# A minibinder for the tryptophan-bearing face of a CBM-cenC domain

The binder covered a patch of strands and flanking loops on a CBM-cenC domain-containing protein from Chengkuizengella. The strands presented two tryptophans, a phenylalanine and aliphatic side chains, with arginines and asparagines among their neighbours.

Target sequence: MKYNYIKKRDYSFTGREILKSRNDLTNWRYWCTDSKVETNVETTPMGDVLEVTKVTPRRLNSILFQNIKMNPKNKKLKFSIWLKADRPHIATIKIQTMNSSESNTSDSIKVTNEWSYYKVTNKFLKDNEVITVVLWPGGFNGTSDAVYAWGASLVQI

Starting binder sequence: MKMTKEDAYVAIMIIGGKNPKVVKLAKELIKSDDLDEMREIFRKIVAEDGRFSEADIDFDELEAN

Predicted structure:
Amino acid sequence: MKYNYIKKRDYSFTGREILKSRNDLTNWRYWCTDSKVETNVETTPMGDVLEVTKVTPRRLNSILFQNIKMNPKNKKLKFSIWLKADRPHIATIKIQTMNSSESNTSDSIKVTNEWSYYKVTNKFLKDNEVITVVLWPGGFNGTSDAVYAWGASLVQI
Amino acid sequence: MKMTKEDAYVAIMIIGGKNPKVVKLAKELIKSDDLDEMREIFRKIVAEDGRFSEADIDFDELEAN
Repeated sequence: MKYNYIKKRDYSFTGREILKSRNDLTNWRYWCTDSKVETNVETTPMGDVLEVTKVTPRRLNSILFQNIKMNPKNKKLKFSIWLKADRPHIATIKIQTMNSSESNTSDSIKVTNEWSYYKVTNKFLKDNEVITVVLWPGGFNGTSDAVYAWGASLVQI
Repeated sequence: MKMTKEDAYVAIMIIGGKNPKVVKLAKELIKSDDLDEMREIFRKIVAEDGRFSEADIDFDELEAN
């Protein structure tokens, strides 16, 4: 899969879901391939269909990400996701570009054994070809603690 | 899923992108077409940022561009 394509300009995404894969994180890219990613392991936070992805990290650096080809300049974007964990710990979610001059945003979040909704928001000021959303389930004390994910979303607000 | 060179670049930038030395090395890595050179560059990244391990990338399994 290649990420160097010339991409679309300044097209508004207001009110539309930007992510291609929201629930099945086996379709995301991931670092440290020895992490285990299993979809359809549990019913959603609403208790209906089996649609939850379980991520069992093997290292603190076990990250999952999705790259979206778009120019985020002058857009306020919100990445959000439902998460729970087998044991309470600190995880990180991020929305960023690969432009080192951009102010990227991340949030250290306390995931618990109960489903909760988490979000991170940023207004991007620089031209970029790609925006990246990140789930980083391993925290300071939770390198092997599994995280359950559902309903990932990236929208312009 | 098999890791690509682009996946490795993005992950390195996510983890270590606040360190200018890591950024420089990541840019050298993505430009390289030589697996032995890429291994050596990544070894330097590991030395610079202890959150990386040499085992994080299996260069024998790296998917071609």

The 65-residue minibinder laid its first helix across this surface, with further contacts from helices 3 and 4 and the loop between them. All structures here were computed, as was every verdict on whether binding rose, fell or held steady. Each mutant carried replacements in the binder and was compared with the parent sequence, the best design up to that point.

## Methionine 13 to threonine, isoleucine 15 to glutamate, aspartate 56 to alanine

In helix 1, Met13 grazed target Gln96 and Met98, while Ile15 packed against target Trp31, Asn61, Ile63 and Trp136. Asp56, in helix 4, touched target Trp31 and formed a salt bridge with Arg59. Replacing all three gave a large predicted loss, with no reliable pose. A carboxylate among hydrophobic groups was a plausible cause, though it was not tested alone.

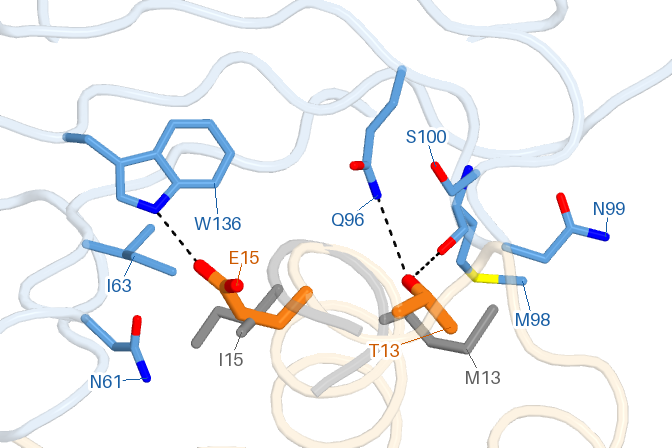
Isoleucine 15 to glutamate and methionine 13 to threonine near target Ile63, Met98 and Trp136, with old side chains gray, new ones orange and target residues blue. Here and below, any dashes link polar atoms that lie close in one sampled model; the text counts only contacts that most of the models share.

## Aspartate 7 to leucine, alanine 11 to methionine, serine 53 to glutamate

Asp7 paired with target Arg29 and touched Phe65, Ala11 lay against target Trp31, and Ser53, in the loop, brushed target Arg59. The modelled interface deteriorated severely, and the binder could not be placed with confidence. Removing the salt bridge or crowding the tryptophan could each have contributed.

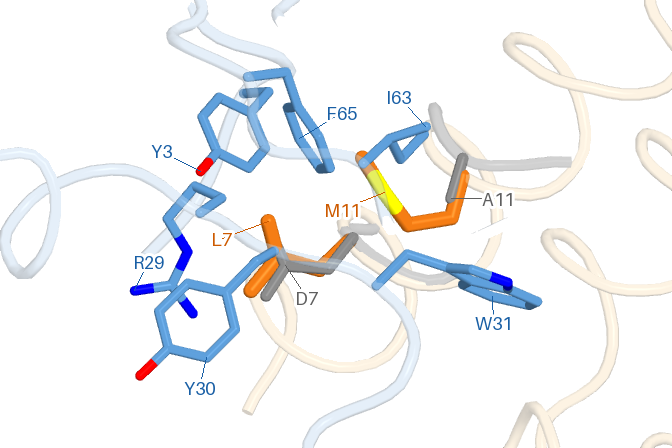
Aspartate 7 to leucine and alanine 11 to methionine, laid onto the parent's pose, near target Arg29, Trp31 and Phe65.

## Serine 53 to phenylalanine

Here the serine that skimmed target Arg59 was replaced alone. A predicted gain followed, and the mutant became the parent sequence. Phe53 made only glancing contact with target Arg59 and Asn61, too little to explain the result.

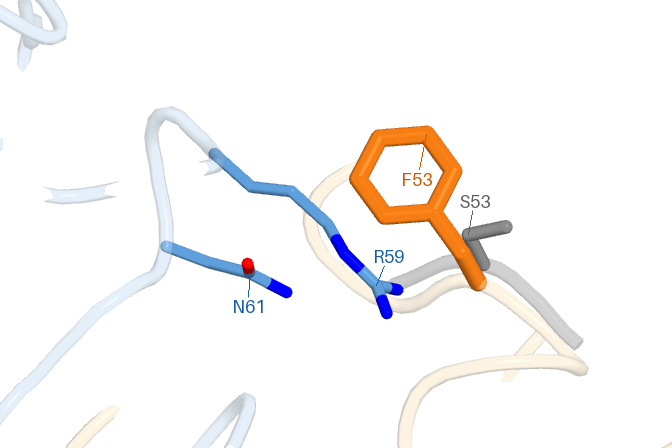
Serine 53 to phenylalanine beside target Arg59 and Asn61.

## Alanine 8 to leucine

Ala8, in helix 1, scarcely reached target Trp31. Leucine brought a predicted loss. It did pack on the tryptophan, and binder residues 7, 10 and 11 picked up contacts with target Asn67, Thr132 and Phe65, respectively. The extra contacts left the loss unexplained, although the larger side chain may have seated the helix less comfortably.

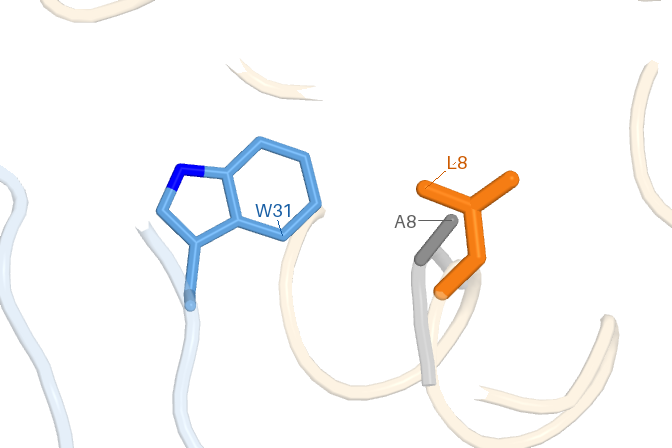
Alanine 8 to leucine beside target Trp31.

## Aspartate 7 to asparagine

This replacement kept the shape of Asp7 but removed the charge that paired with target Arg29. The predicted loss was large. Asn7 merely rested against the arginine, and binder Lys2 lost its backbone hydrogen bond to it, suggesting that the salt bridge anchored the start of helix 1.

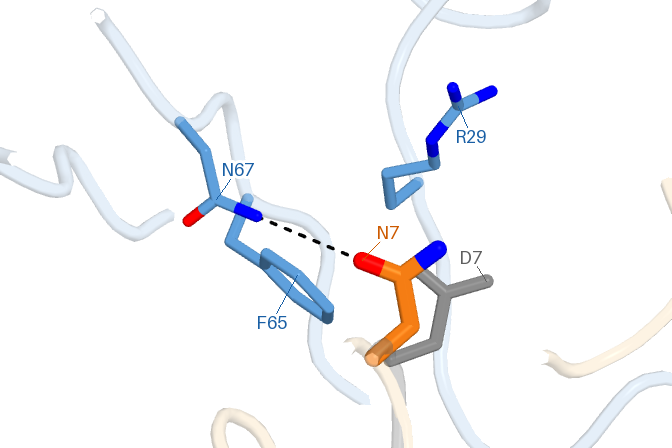
Aspartate 7 to asparagine near target Arg29, Phe65 and Asn67.

## Phenylalanine 52 to isoleucine

From the loop, Phe52 packed against target Trp31. With isoleucine there, the modelled interface deteriorated. Ile52 hardly reached the tryptophan, and binder Ile15 lost contact with it too. The shorter, branched side chain probably could not fill the space left by the ring.

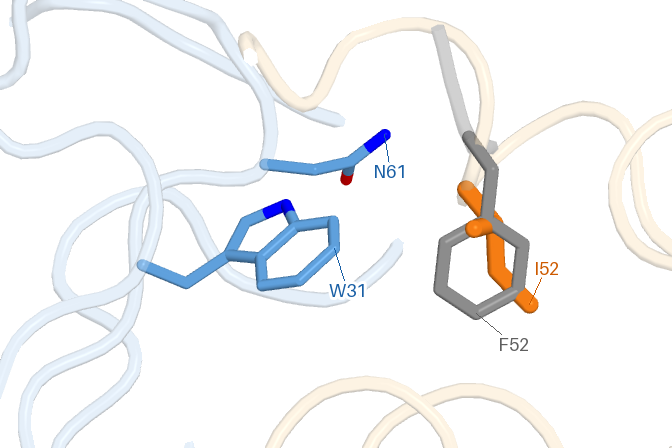
Phenylalanine 52 to isoleucine near target Trp31 and Asn61.

## Valine 10 to phenylalanine, isoleucine 15 to valine, alanine 55 to leucine

Val10 sat against target Phe65 and Met98, Ile15 against target Trp31, Ile63 and Trp136, and Ala55, in helix 4, just reached target Arg59. The combination produced a heavy predicted loss and no dependable pose. Enlarging one hydrophobic contact while trimming another may have spoiled the fit of helix 1.

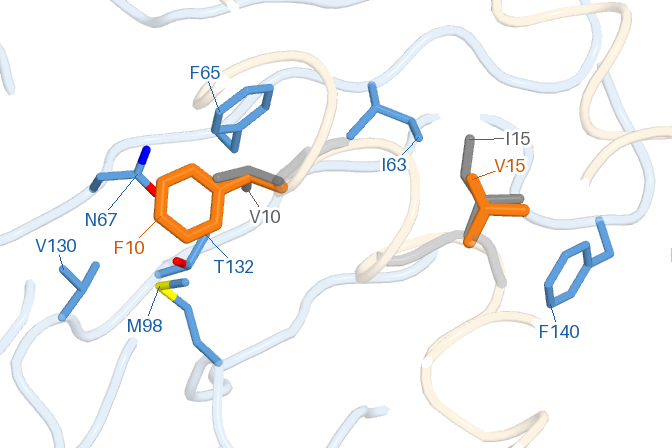
Valine 10 to phenylalanine and isoleucine 15 to valine near target Ile63, Phe65 and Met98.

## Glutamate 6 to serine, valine 10 to alanine, arginine 51 to leucine

Glu6 had no persistent target contact, and Val10 touched target Phe65 and Met98. Arg51, in the loop, packed on target Phe140 and made a backbone hydrogen bond to Asn61. Predicted binding was essentially unchanged, and the parent sequence stayed. Ser6 remained free, Ala10 kept both partners, and Leu51 retained the hydrogen bond while packing on target Leu60 and Trp136. Preserving the main contacts probably made these replacements tolerable.

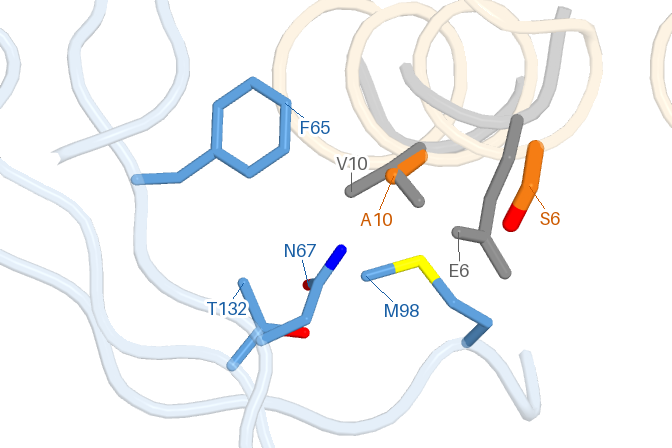
Valine 10 to alanine and glutamate 6 to serine near target Phe65 and Met98.

## Methionine 3 to glutamate

Met3, near the start of helix 1, leaned on target Trp31. The modelled interface improved, and glutamate was carried forward. Glu3 still touched the tryptophan, while binder Ile12, Phe53 and Asp56 gained contacts with target Trp31, Leu60 and Asn61, respectively. With no new salt bridge, the benefit may have come from a subtle reseating of the binder.

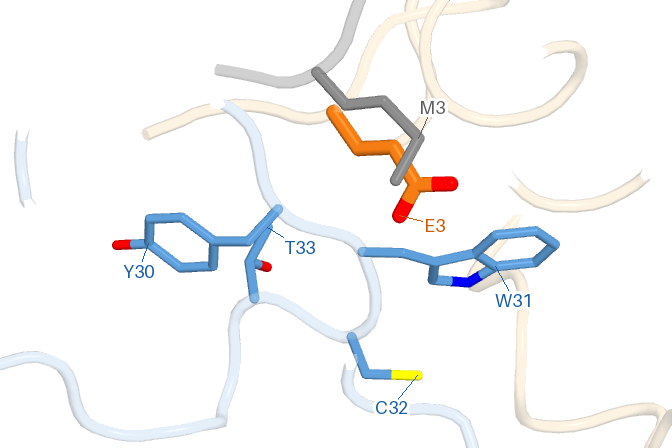
Methionine 3 to glutamate near target Trp31, Cys32 and Thr33.

## Glutamate 54 to asparagine

Glu54, in the loop, had no steady partner on the target. Its replacement caused a large predicted loss. Asn54 reached target Leu60 and some other contacts formed, but binder Ile12, Phe42 and Asp56 all left target Trp31. That weakened grip on the tryptophan was the likely cost.

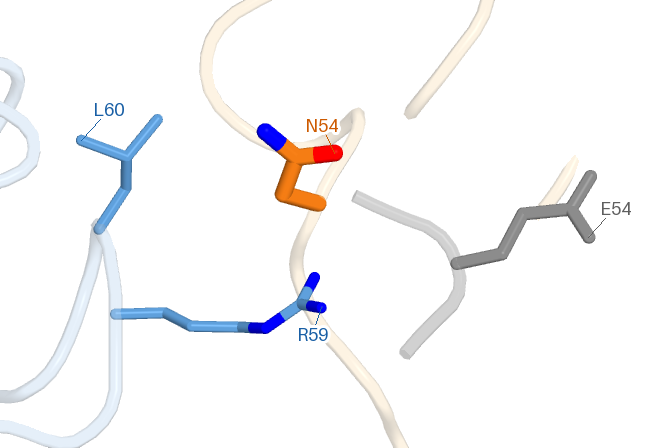
Glutamate 54 to asparagine near target Arg59 and Leu60, with the old binder laid onto the new pose.

## Isoleucine 57 to lysine

Ile57, in helix 4, packed on target Trp31. The modelled interface deteriorated sharply. Lys57 formed a salt bridge with target Asp34 but lay against the like-charged Arg59, while binder Ile12 and Asp56 lost target Trp31 and binder Phe53 lost Leu60. In this setting, the new ion pair apparently could not repay the lost packing.

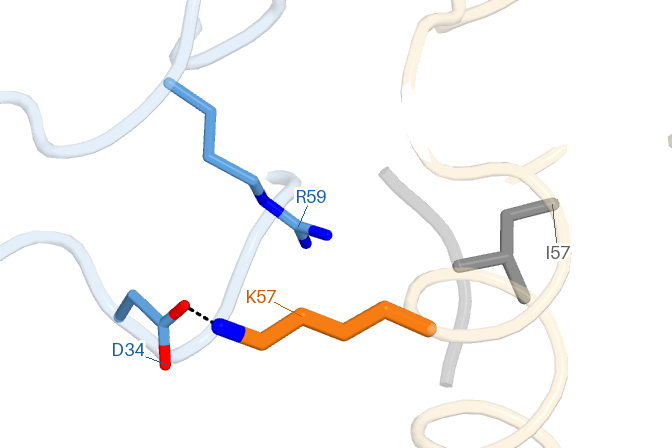
Isoleucine 57 to lysine near target Asp34 and Arg59, with the old binder laid onto the new pose.

## Leucine 62 to methionine

Leu62, further along helix 4, made no lasting target contact. Predicted binding held about level, and the replacement was not kept. Binder Met1 gained a backbone hydrogen bond to target Thr33, but Met62 stayed clear of the interface, as might be expected of a neutral exchange.

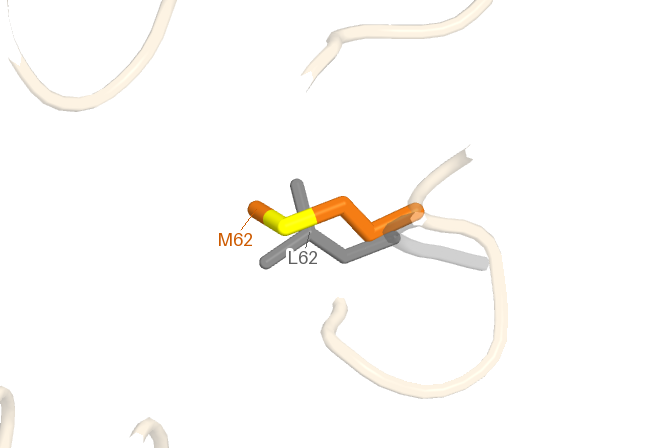
Leucine 62 to methionine, with no target residue close enough to draw.

## Isoleucine 14 to threonine

Ile14 nestled among target Ile63, Phe65, Lys94 and Val134, with a backbone hydrogen bond to the lysine. Threonine led to a large predicted loss. The pose shifted, and Thr14 kept only target Ile63 and Val134. A smaller, more polar side chain probably filled this hydrophobic site poorly.

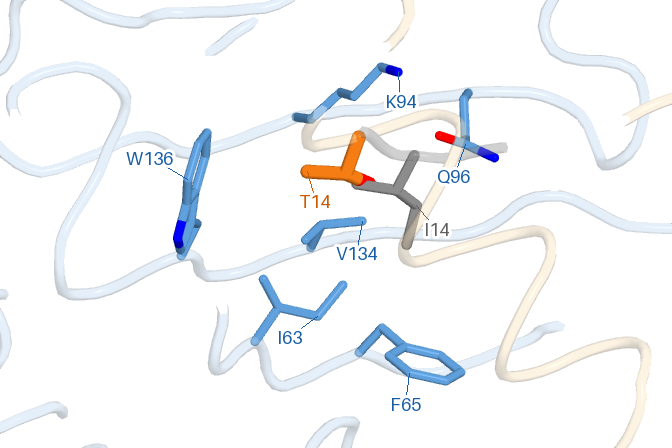
Isoleucine 14 to threonine among target Ile63, Phe65, Lys94 and Val134.

## Isoleucine 14 to proline

Proline was next tried in the same site against the target's strands. The modelled interface deteriorated drastically, leaving no trustworthy pose. Proline lacks both isoleucine's reach and an amide hydrogen, so it may have disturbed the helix as well as the packing.

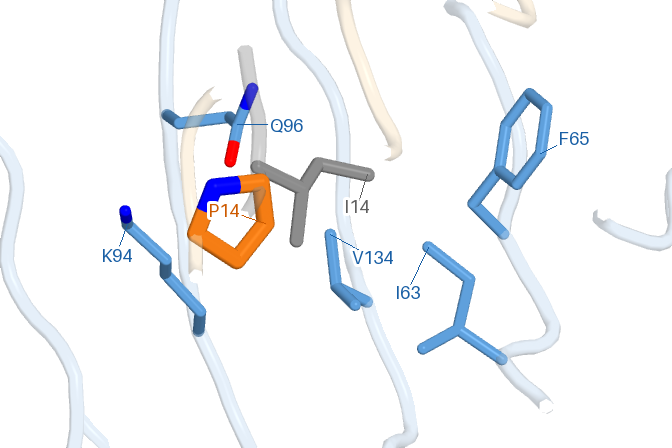
Isoleucine 14 to proline among target Ile63, Phe65, Lys94 and Val134.

## Glutamate 3 to aspartate, tyrosine 9 to proline, lysine 27 to isoleucine

Glu3 touched target Trp31 and Tyr9 touched target Met98, whereas Lys27, in helix 2, had no regular partner. A large predicted loss resulted, without a credible pose. Proline within helix 1 was the likeliest cause, but the three effects could not be separated.

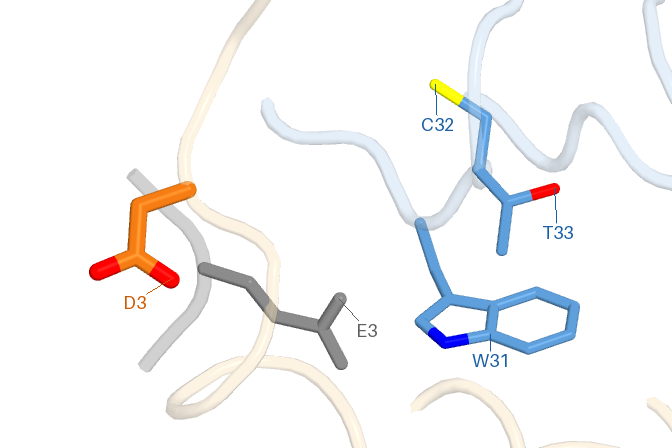
Glutamate 3 to aspartate near target Trp31, Cys32 and Thr33.

## Valine 10 to leucine

This mutant added one carbon to the side chain lying against target Phe65 and Met98. The predicted loss was substantial. Leu10 kept only the methionine, and binder Met1, Ile12 and Met13 lost contacts, although others formed. Given the earlier mutants with alanine and phenylalanine, the site appeared to have little room beyond valine.

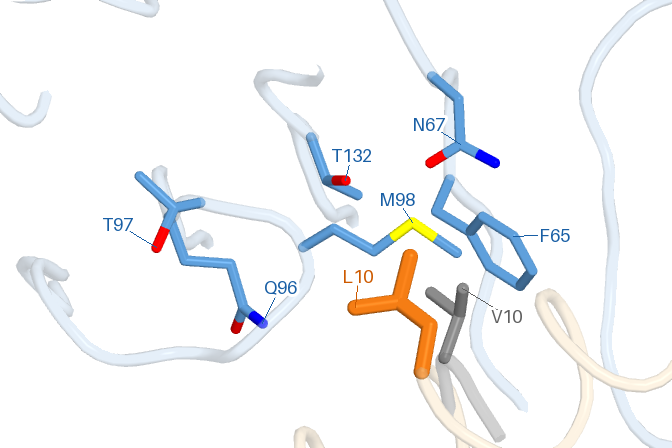
Valine 10 to leucine near target Phe65 and Met98.

## Alanine 11 to glutamine, valine 23 to isoleucine, phenylalanine 53 to isoleucine

Ala11 rested on target Trp31, Val23 of helix 2 on target Ser100, and Phe53 on target Leu60. Together the replacements made the modelled interface deteriorate markedly. Gln11 hydrogen-bonded to target Trp31 and the Asn61 backbone, Ile23 kept its contact, and Ile53 only grazed target Asn61. Burying a polar group or losing the ring may have outweighed the new bonds.

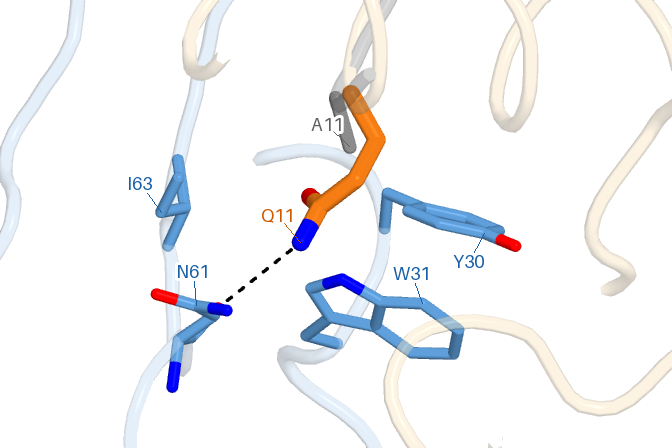
Alanine 11 to glutamine near target Trp31, Asn61 and Ile63.

## Threonine 4 to arginine, isoleucine 57 to lysine, leucine 62 to methionine

Thr4 lightly touched target Arg29, Ile57 packed on target Trp31, and Leu62 had no steady contact. The result was a predicted gain, and all three entered the parent sequence. The pose shifted, with Arg4 packing on target Trp31 and hydrogen-bonding to the Tyr30 backbone, despite the nearby positive charge of Arg29. Lys57 lay on target Arg59, Met62 brushed Trp31, and binder Asp7 and Ala8 also gained contact with that tryptophan.

Alone, Lys57 had given a large predicted loss and Met62 no change. Arg4 may have supported a pose that accommodated the lysine, but it was never tested separately.

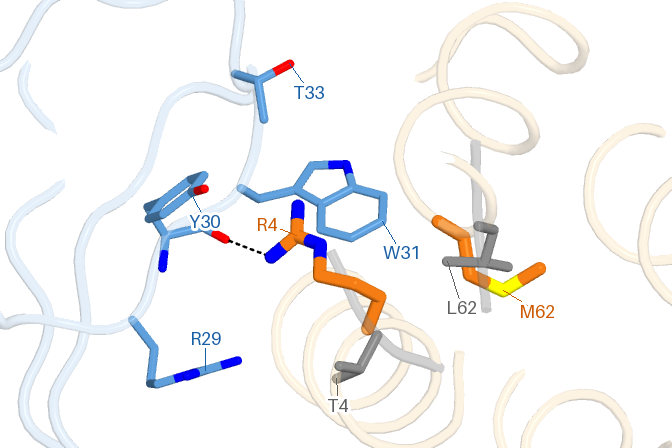
Threonine 4 to arginine and leucine 62 to methionine near target Arg29, Tyr30 and Trp31.

## Phenylalanine 52 to isoleucine in the shifted pose

Phe52 now packed on target Leu60, Trp136 and Phe140, with a backbone hydrogen bond to Asn61. Isoleucine again gave a predicted loss. It only skimmed target Leu60 and Asn61, suggesting that the ring's reach mattered in both poses.

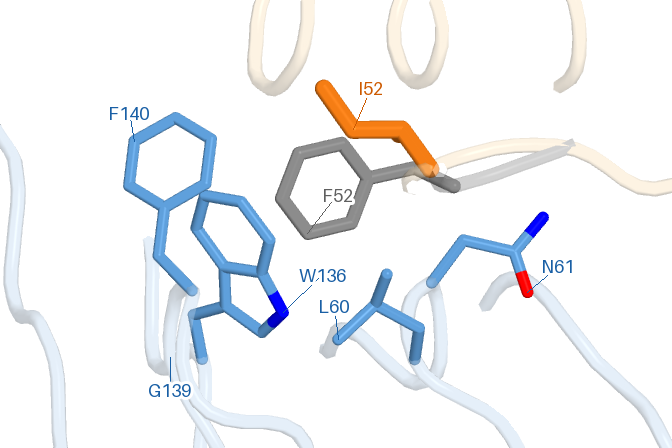
Phenylalanine 52 to isoleucine near target Leu60, Trp136 and Phe140.

## The resulting design and the target's preferences

The best design carried methionine 3 to glutamate, threonine 4 to arginine, serine 53 to phenylalanine, isoleucine 57 to lysine and leucine 62 to methionine. Its interface was confidently modelled and represented a large predicted gain over the start.

Final binder sequence: MKERKEDAYVAIMIIGGKNPKVVKLAKELIKSDDLDEMREIFRKIVAEDGRFFEADKDFDEMEAN

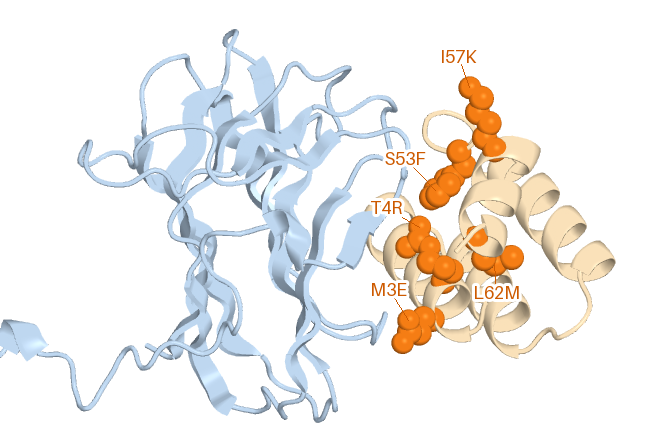
The whole final complex, with the target pale blue, the binder pale orange and side chains that differ from the start as orange spheres.

The predictions favored a binder that surrounded target Trp31. In the final model, binder Arg4, Asp7, Ala8 and Ala11 met it from helix 1, and Asp58 and Glu61 from helix 4. Binder Asp58 also paired with target Arg59, and binder Glu61 hydrogen-bonded to target Cys32 and Thr33, though neither position was varied.

The clearest predicted preferences were for a carboxylate at binder position 7 facing target Arg29, isoleucine at 14 against the hydrophobic strands, and an aromatic ring at 52. Small side chains suited positions 8 and 10. Alanine at 11 and isoleucine at 15 also seemed worth keeping, on the weaker evidence of combined replacements. Glu3 and Phe53 each brought a predicted gain, although neither held a firm target contact in the final pose.

The predictions disfavored proline in helix 1, extra bulk on its closely packed face, asparagine in place of Glu54, and Lys57 without its accompanying replacements. New polar contacts generally did not compensate when packing around target Trp31 was lost.